Side-chain edits in a minibinder against a DUF4926 domain-containing protein

A surface that mixes acidic and nonpolar groups poses a chemical problem: a binder has to cover the nonpolar side chains without stripping water from carboxylates or backbone amides that it cannot pair. The site considered here, formed by strands and loops of a DUF4926 domain-containing protein from Gemmatimonadota, is such a surface.

Target sequence: MRYATIVEMLDYAGGHDQVVRITTTDDYQVTGIPTSVDTDPEALEVYLRPVGAEDTEIAVLLTHIKDVQIT

Starting minibinder, 94 residues: SRAQRIFNRIAERAIEIVREAGGIKLRVRISIDPDAEGGPRDQLTLFVRAKDGSEPYRAPPAPLPESPDEAAIEEAARRIREAIREFYAELRRR

Backbone model:
């Protein structure tokens, strides 16, 4: 999946409180609702709030994402 | 990457710790310390705040573990618990 499409889908899902499943380039999967997407070169990350863990946000590096699916 | 896998294991422990503590939100991220001894290295950055929207406490950054072994992940968990304790200590000063 192209980088611009990944960012667009994460922004869309975050704006609609939709859960995404992210597949990383090493085939690990992370699931949650995007809370912020930061394309600043010093950051390059999306924060996710895992389903059922509303009080924790985890970062996923945007350059390590190969696929995003809205579920 | 290897660093993302290690980070994801730490995140699983963080979710449990935050649930046990209650009353707080935690943000966990990887950042690069370009000035680290021995050259650039990944570090773990923790931000803790109360659920009611208080100003976040930023814990001192720590090196990301080099391997996903259980001892390294539990040391990261200990640092998360310490950050939460430090946050509550700071609140008491206000």
């Amino acid at each position: 999946m192209r980088y611009a499409t990944i960012v667009e889908m994460l922004d869309y899902a975050g704006g609609h409180d939709q859960v995404v499943r992210i597949t990383t380039t090493d085939d690990y999967q992370v699931t949650g609702i995007p809370t912020s997407v930061d394309t600043d070169p010093e950051a390059l990350e999306v924060y996710l709030r895992p389903v059922g863990a509303e009080d924790t946000e985890i970062a996923v590096l945007l350059t390590h994402i190969k696929d995003v699916q809205i579920t | 990457s290897r660093a993302q896998r290690i980070f994801n294991r730490i995140a699983e422990r963080a979710i449990e710790i935050v649930r046990e503590a209650g009353g707080i939100k935690l943000r966990v991220r990887i950042s690069i310390d370009p000035d680290a001894e021995g050259g650039p290295r990944d570090q773990l950055t923790l931000f803790v705040r109360a659920k009611d929207g208080s100003e976040p406490y930023r814990a001192p950054p720590a090196p990301l573990p080099e391997s996903p072994d259980e001892a390294a992940i539990e040391e990261a968990a200990r640092r998360i618990r310490e950050a939460i304790r430090e946050f509550y200590a700071e609140l008491r000063r206000r």

All structures and binding outcomes below are computed, not measured. Each trial makes two edits to the template, meaning the best design so far, and its outcome belongs to the pair. Target residues are always labelled as such; all others are the binder's.

Trial 1. Arg5→Ala, in the N-terminal loop, with Ala14→Gly, in the first helix, is computed to be unfavorable. Neither the starting design nor this variant can be placed reliably on the target, so contacts offer no explanation. Glycine may destabilize the helix.

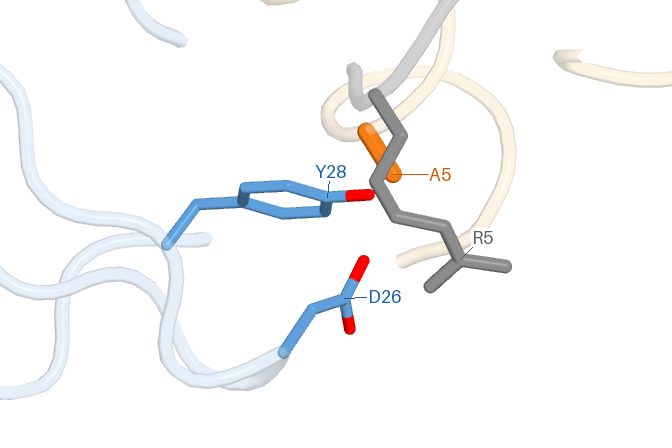
Arg5→Ala beside target Asp26 and Tyr28, with the old side chain in gray, the new one in orange and target residues in blue. Here and below, any dashes link polar atoms that lie close in one sampled model; the description keeps to bonds found in a majority of the models.

Trial 2. With Asn8→Phe in the first helix and Leu26→Arg in the first strand, the design is predicted to bind worse. Its position remains uncertain. The strand trades a nonpolar side chain for a charged one, which could disturb its packing.

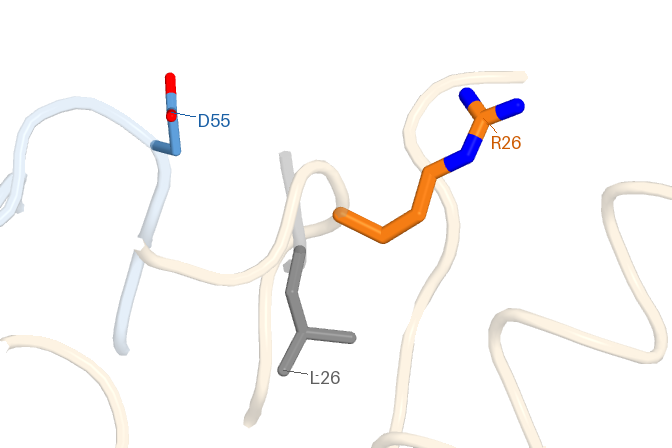
Leu26→Arg, shown with target Asp55.

Trial 3. Ala14→Arg and Leu26→Phe together are computed to be unfavorable. Both add bulk, to the helix and strand respectively, but without a dependable binding geometry, crowding is only a conjecture.

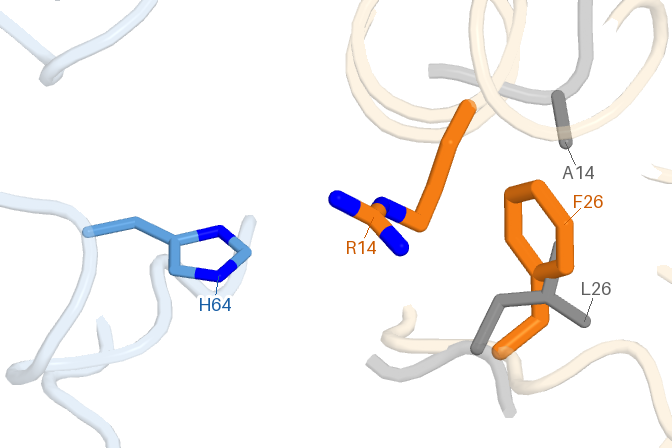
Ala14→Arg and Leu26→Phe with target His64, the old binder superposed on the new pose.

Trial 4. The first-strand edits Lys25→Arg and Arg27→Pro give a variant predicted to bind worse. No contacts can be assigned. The first edit preserves charge, while proline removes a backbone NH and generally suits strands poorly.

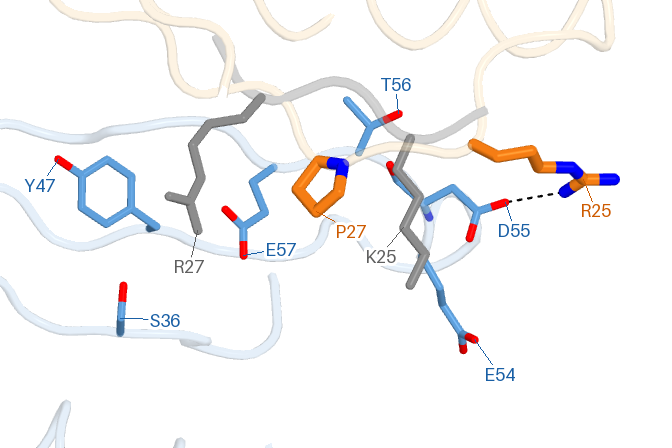
Lys25→Arg and Arg27→Pro near target Tyr47, Asp55, Thr56 and Glu57.

Trial 5. Combining Gln4→Leu in the N-terminal loop with Val28→Phe in the first strand is computed to be unfavorable. The added hydrophobic surface yields no well-defined complex, and the cause stays open.

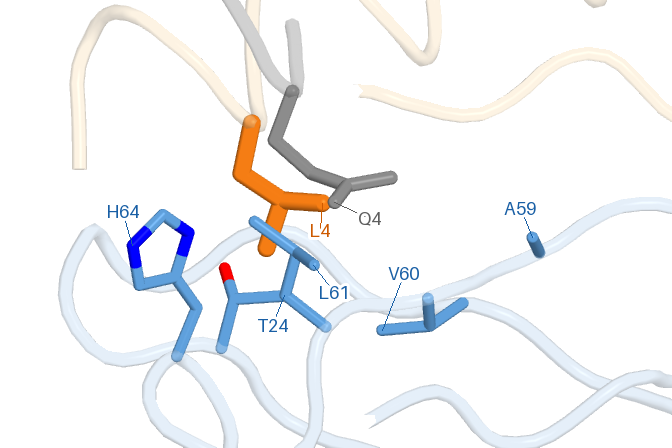
Gln4→Leu with target Ala59, Val60, Leu61 and His64.

Trial 6. A variant carrying Arg19→Gln in the helix and Arg29→Met in the strand is predicted to bind worse. Its placement is again unresolved, although losing positive charge might reduce attraction to this acidic target.

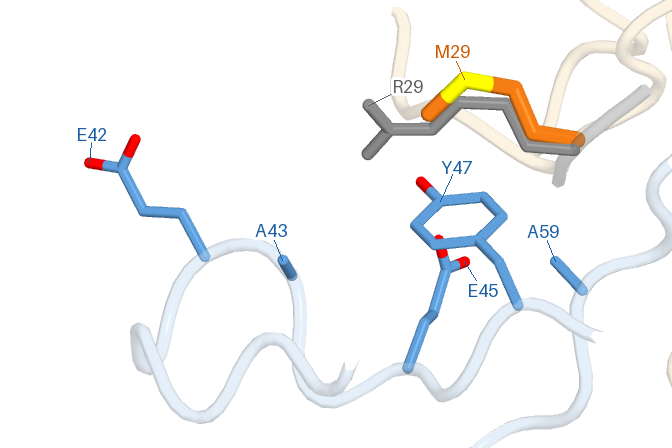
Arg29→Met near target Glu42, Glu45, Tyr47 and Ala59.

Trial 7. Phe7→Ser and Arg19→Val, both in the first helix, are computed to be unfavorable. There is still no trustworthy interface to interpret. Both new residues are weaker helix formers than those they replace, which may contribute.

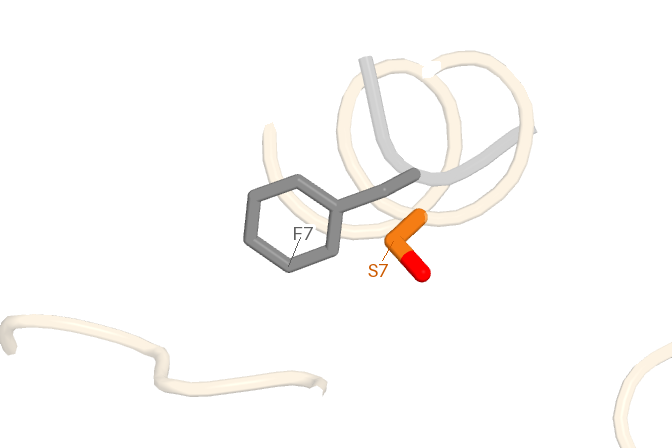
Phe7→Ser, with the old binder superposed on the new pose and no target residue near enough to draw.

Trial 8. With Lys25→His and Val28→Leu in the first strand, the design is predicted to bind far better. A defined complex now appears: His25 rests against target Asp55 and Glu57, and the Leu28 backbone hydrogen-bonds to the backbone of target Glu57 and Ala59, pairing strand with strand. Since these bonds need no particular side chain, the edits plausibly help the strand settle into register. Both are carried forward in the new template.

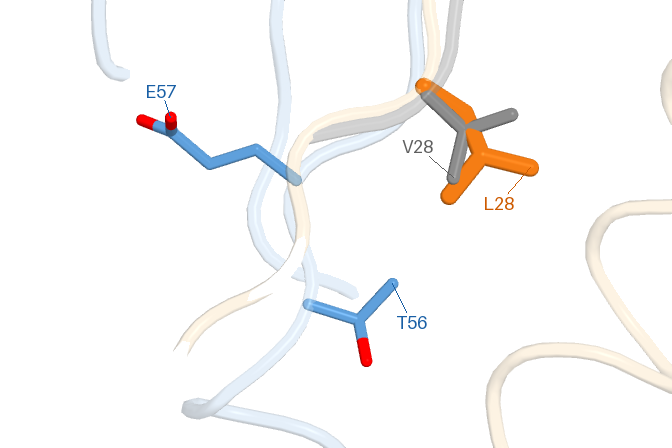
Val28→Leu beside target Thr56 and Glu57.

Trial 9. Ser1→Glu at the N-terminus, with Ile24→Val in the first strand, is computed to be unfavorable. In the template, Ser1 hydrogen-bonds to target His64 and, through its backbone, to target Asp26, while Ile24 only grazes target Asp55. The variant has no reliable placement, perhaps because glutamate is repelled by target Asp26 or valine supports the strand less well.

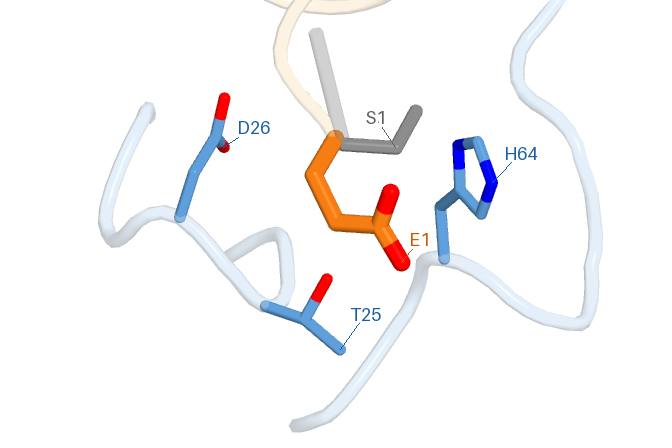
Ser1→Glu with target Thr25, Asp26 and His64.

Trial 10. His25→Asp and the loop edit Lys51→Glu produce a design predicted to bind far worse. His25 lies against target Asp55 and Glu57 in the template, and Lys51 forms a salt bridge with that same aspartate. The edits bring carboxylates to an already acidic patch, and repulsion probably explains why the defined complex disappears.

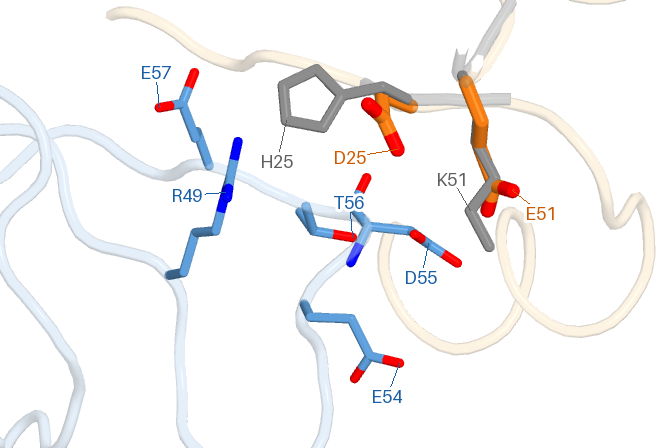
His25→Asp and Lys51→Glu near target Glu54, Asp55 and Glu57, the variant superposed on the template's pose.

Trial 11. The pair Gln4→Val and Ile30→Gly is computed to be strongly unfavorable. The template's Gln4 side chain hydrogen-bonds to the backbone of target Ala59 and Leu61 and touches target Val60, while Ile30, in the first strand, leans on target Leu61. Valine cannot make those bonds and glycine has no side chain to pack, so either could account for the variant's uncertain placement.

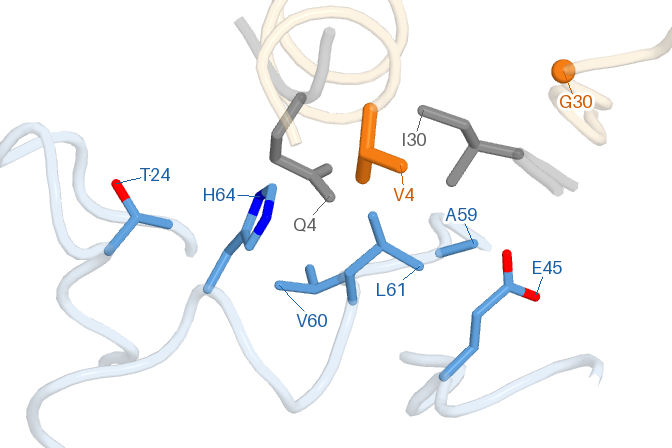
Gln4→Val and Ile30→Gly with target Glu45, Ala59, Val60 and Leu61.

Trial 12. After Asn8→Arg and the loop edit Ala59→Arg, the design is predicted to bind worse. Position 8 contacts target Tyr28 with either side chain, and binder position 59 makes no lasting contact in either form. Elsewhere, binder Arg49 comes close to target Arg49, a meeting of like charges that may carry a penalty.

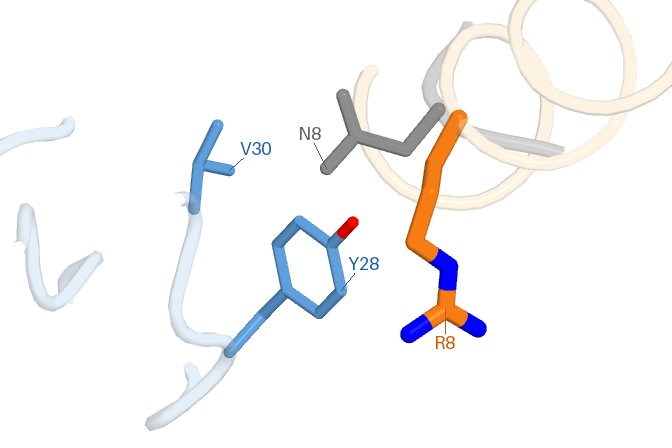
Asn8→Arg beside target Tyr28 and Val30.

Trial 13. Gln4→Glu with His25→Asp is computed to be highly unfavorable, and the binder no longer has a clear position. Glutamate keeps the shape of glutamine but cannot donate hydrogen bonds to the backbone of target Ala59 or Leu61. Asp25 would again face target Asp55 and Glu57, consistent with the repulsion inferred in trial 10.

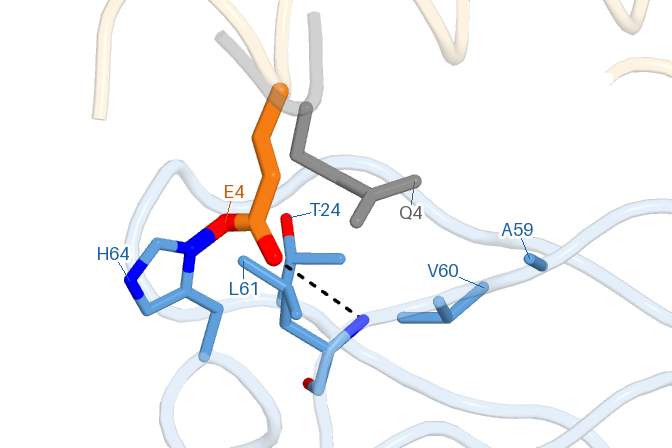
Gln4→Glu near target Ala59, Val60 and Leu61.

Trial 14. The helix edits Asn8→Glu and Ile15→Arg yield a variant predicted to bind worse. Position 8 loses its contact with target Tyr28, and position 15 keeps target Ala53 and Thr56 but leaves target Pro50. The binder shifts, bringing Ile32 against target His64 and breaking the hydrogen bond from Arg19 to the backbone of target Gly52. A long, charged side chain may fit poorly against this target loop.

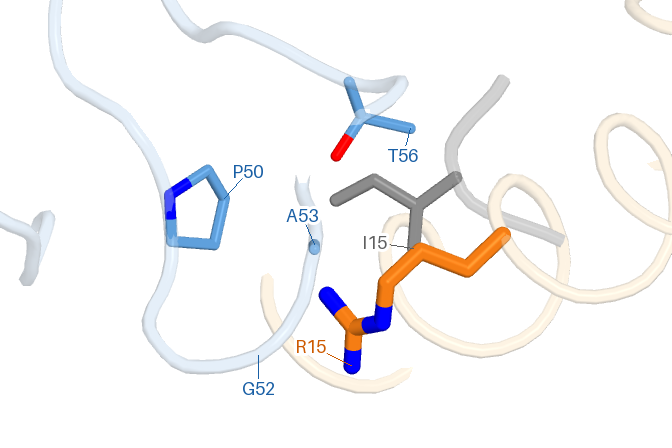
Ile15→Arg with target Pro50, Gly52, Ala53 and Thr56.

Trial 15. Phe7→Val in the helix and Asp42→Leu in the second strand are computed to be favorable. Phe7 lies on target Ile58 and Ala59, whereas Val7 only brushes the latter, and position 42 has no persistent contact before or after. Ile30 gains packing against target Ala59 and a backbone hydrogen bond to target Glu45, and Ile32 pairs its backbone with that of target Glu42. In exchange, Leu28 loses its bond to target Ala59, and Arg29 its salt bridge to target Glu45. Less bulk may let the strand readjust, and less negative charge may suit the acidic target. Both edits enter the template.

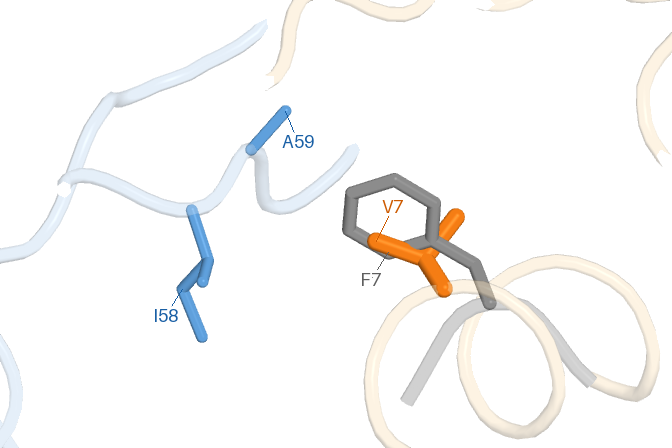
Phe7→Val beside target Ile58 and Ala59.

Trial 16. With Leu26→Asp and Ile30→Arg, the design is predicted to bind far worse. In the template, Leu26 pairs its backbone with target Asp55 and Glu57, and Ile30 covers target Ala59 and Leu61. An acid near the acidic patch and a charge over the nonpolar one both seem mismatched, and the variant cannot be placed reliably.

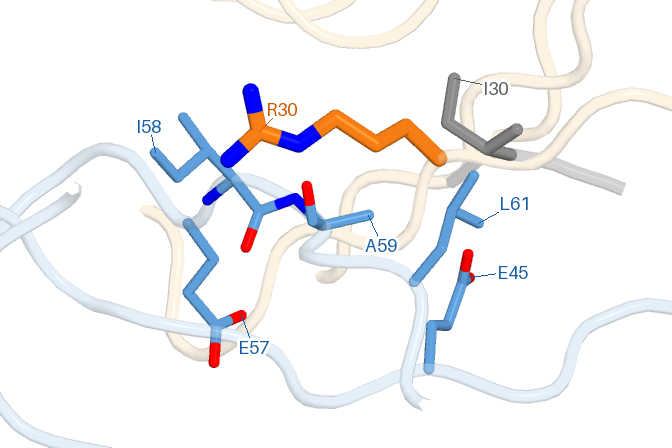
Ile30→Arg near target Glu45, Ala59 and Leu61, the variant superposed on the template's pose.

Trial 17. Ser1→Gln together with Ile15→Thr is computed to be strongly favorable. Both positions actually lose contacts: Gln1 gives up the bonds to target Asp26 and His64 and just reaches target Asp27, while Thr15 retains target Ala53 but not target Thr56. The binder shifts, however, and Gln4 leaves target Ala59, Val60 and Leu61 to lie against target Tyr28 and pair its backbone with target Asp27 and Gln29. This pairing with another target strand probably underlies the gain, though which edit permits it is unclear. The variant becomes the template.

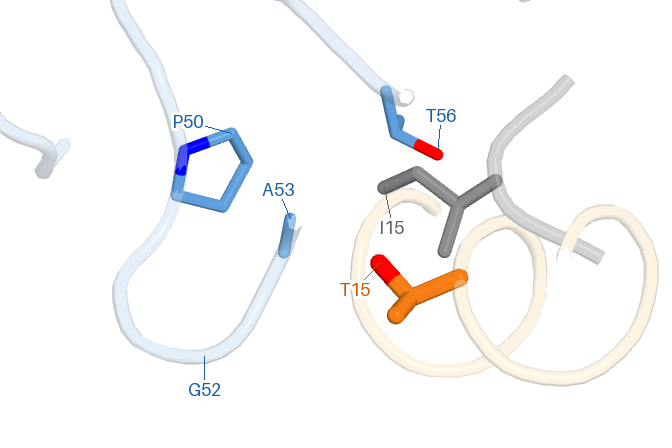
Ile15→Thr with target Pro50, Gly52, Ala53 and Thr56.

Trial 18. A design bearing Gln1→Tyr and Leu28→Lys is predicted to bind far worse. Gln1 is peripheral in the template, whereas Leu28 sits against target Ile58 and once more bonds to the backbone of both target Glu57 and Ala59. The variant loses its defined placement, plausibly because lysine brings a charge into this nonpolar contact.

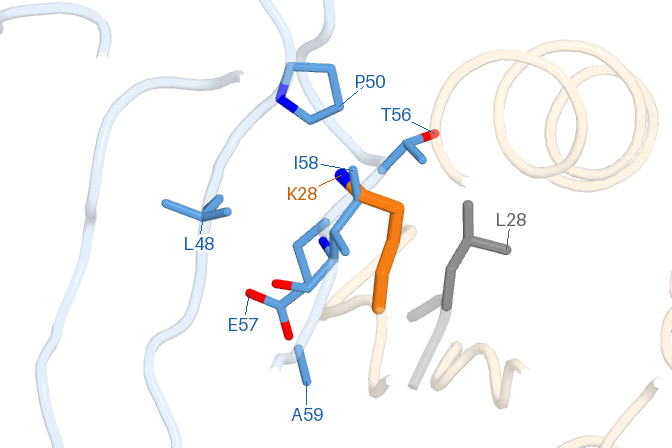
Leu28→Lys near target Leu48, Pro50, Glu57, Ile58 and Ala59.

Trial 19. Arg2→Glu in the N-terminal loop and Ala11→Lys in the helix are computed to be strongly unfavorable. Position 2 loses a glancing contact with target Asp27, while Lys11 meets target Pro50 and Ile58 as alanine does. Gln4 loses its backbone pairing with target Asp27 and Gln29, and Arg5 leaves target Gln29. Ala3 now touches target Tyr28 and the Gln4 side chain bonds to the backbone of target Gln29, apparently without compensating. Repulsion between Glu2 and target Asp27, or crowding by lysine, could displace the loop.

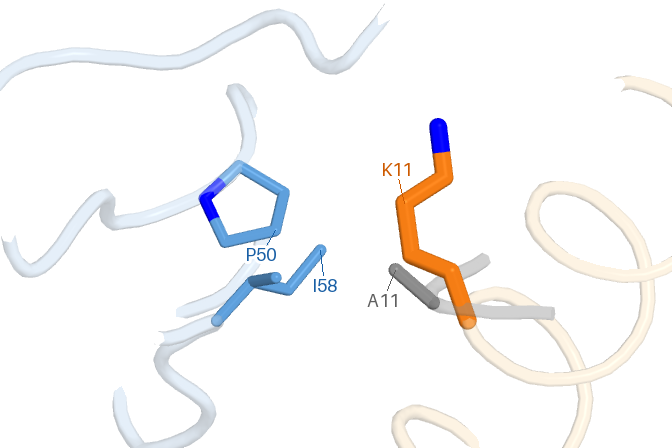
Ala11→Lys beside target Pro50 and Ile58.

The best design overall is that of trial 17, which is predicted to bind far better than the start and has a confidently modelled interface. It carries Ser1→Gln, Phe7→Val, Ile15→Thr, Lys25→His, Val28→Leu and Asp42→Leu.

Final sequence: QRAQRIVNRIAERATEIVREAGGIHLRLRISIDPDAEGGPRLQLTLFVRAKDGSEPYRAPPAPLPESPDEAAIEEAARRIREAIREFYAELRRR

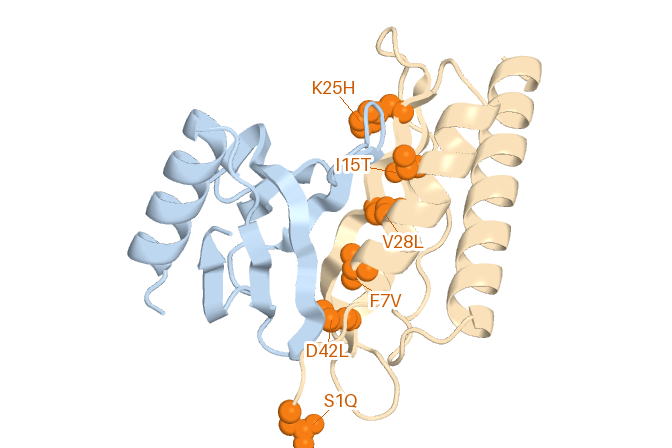
The final complex, with the target in pale blue, the binder in pale orange and side chains that differ from the start as orange spheres.

The predictions favor a binder that pairs its backbone with the target in two places: Leu26, Leu28 and Ile30 along target Asp55, Glu57 and Ala59, and Gln4 along target Asp27 and Gln29. Side-chain preferences are inferred from paired edits, but they point to aliphatic residues at 26, 28 and 30 and to keeping glutamine at 4. On the helix they favor compact side chains, with Val7 against target Val30 and Ile58, Ala11 against target Pro50 and Ile58, Thr15 against target Ala53, and Asn8 hydrogen-bonded to target Thr31. In the final model, nonpolar Ile6, Leu42 and Leu64 gather around target Tyr28.

Opposite the target's acids, the predictions favor histidine at 25 and basic partners nearby: Lys51 for target Asp55, Arg27 for target Glu57 and Arg29 for target Glu45. They disfavor variants with acidic residues at 1, 2, 4, 25 or 51, charges at 8, 26, 28 or 30, long basic side chains at 11 or 15, and proline or glycine within the pairing strand.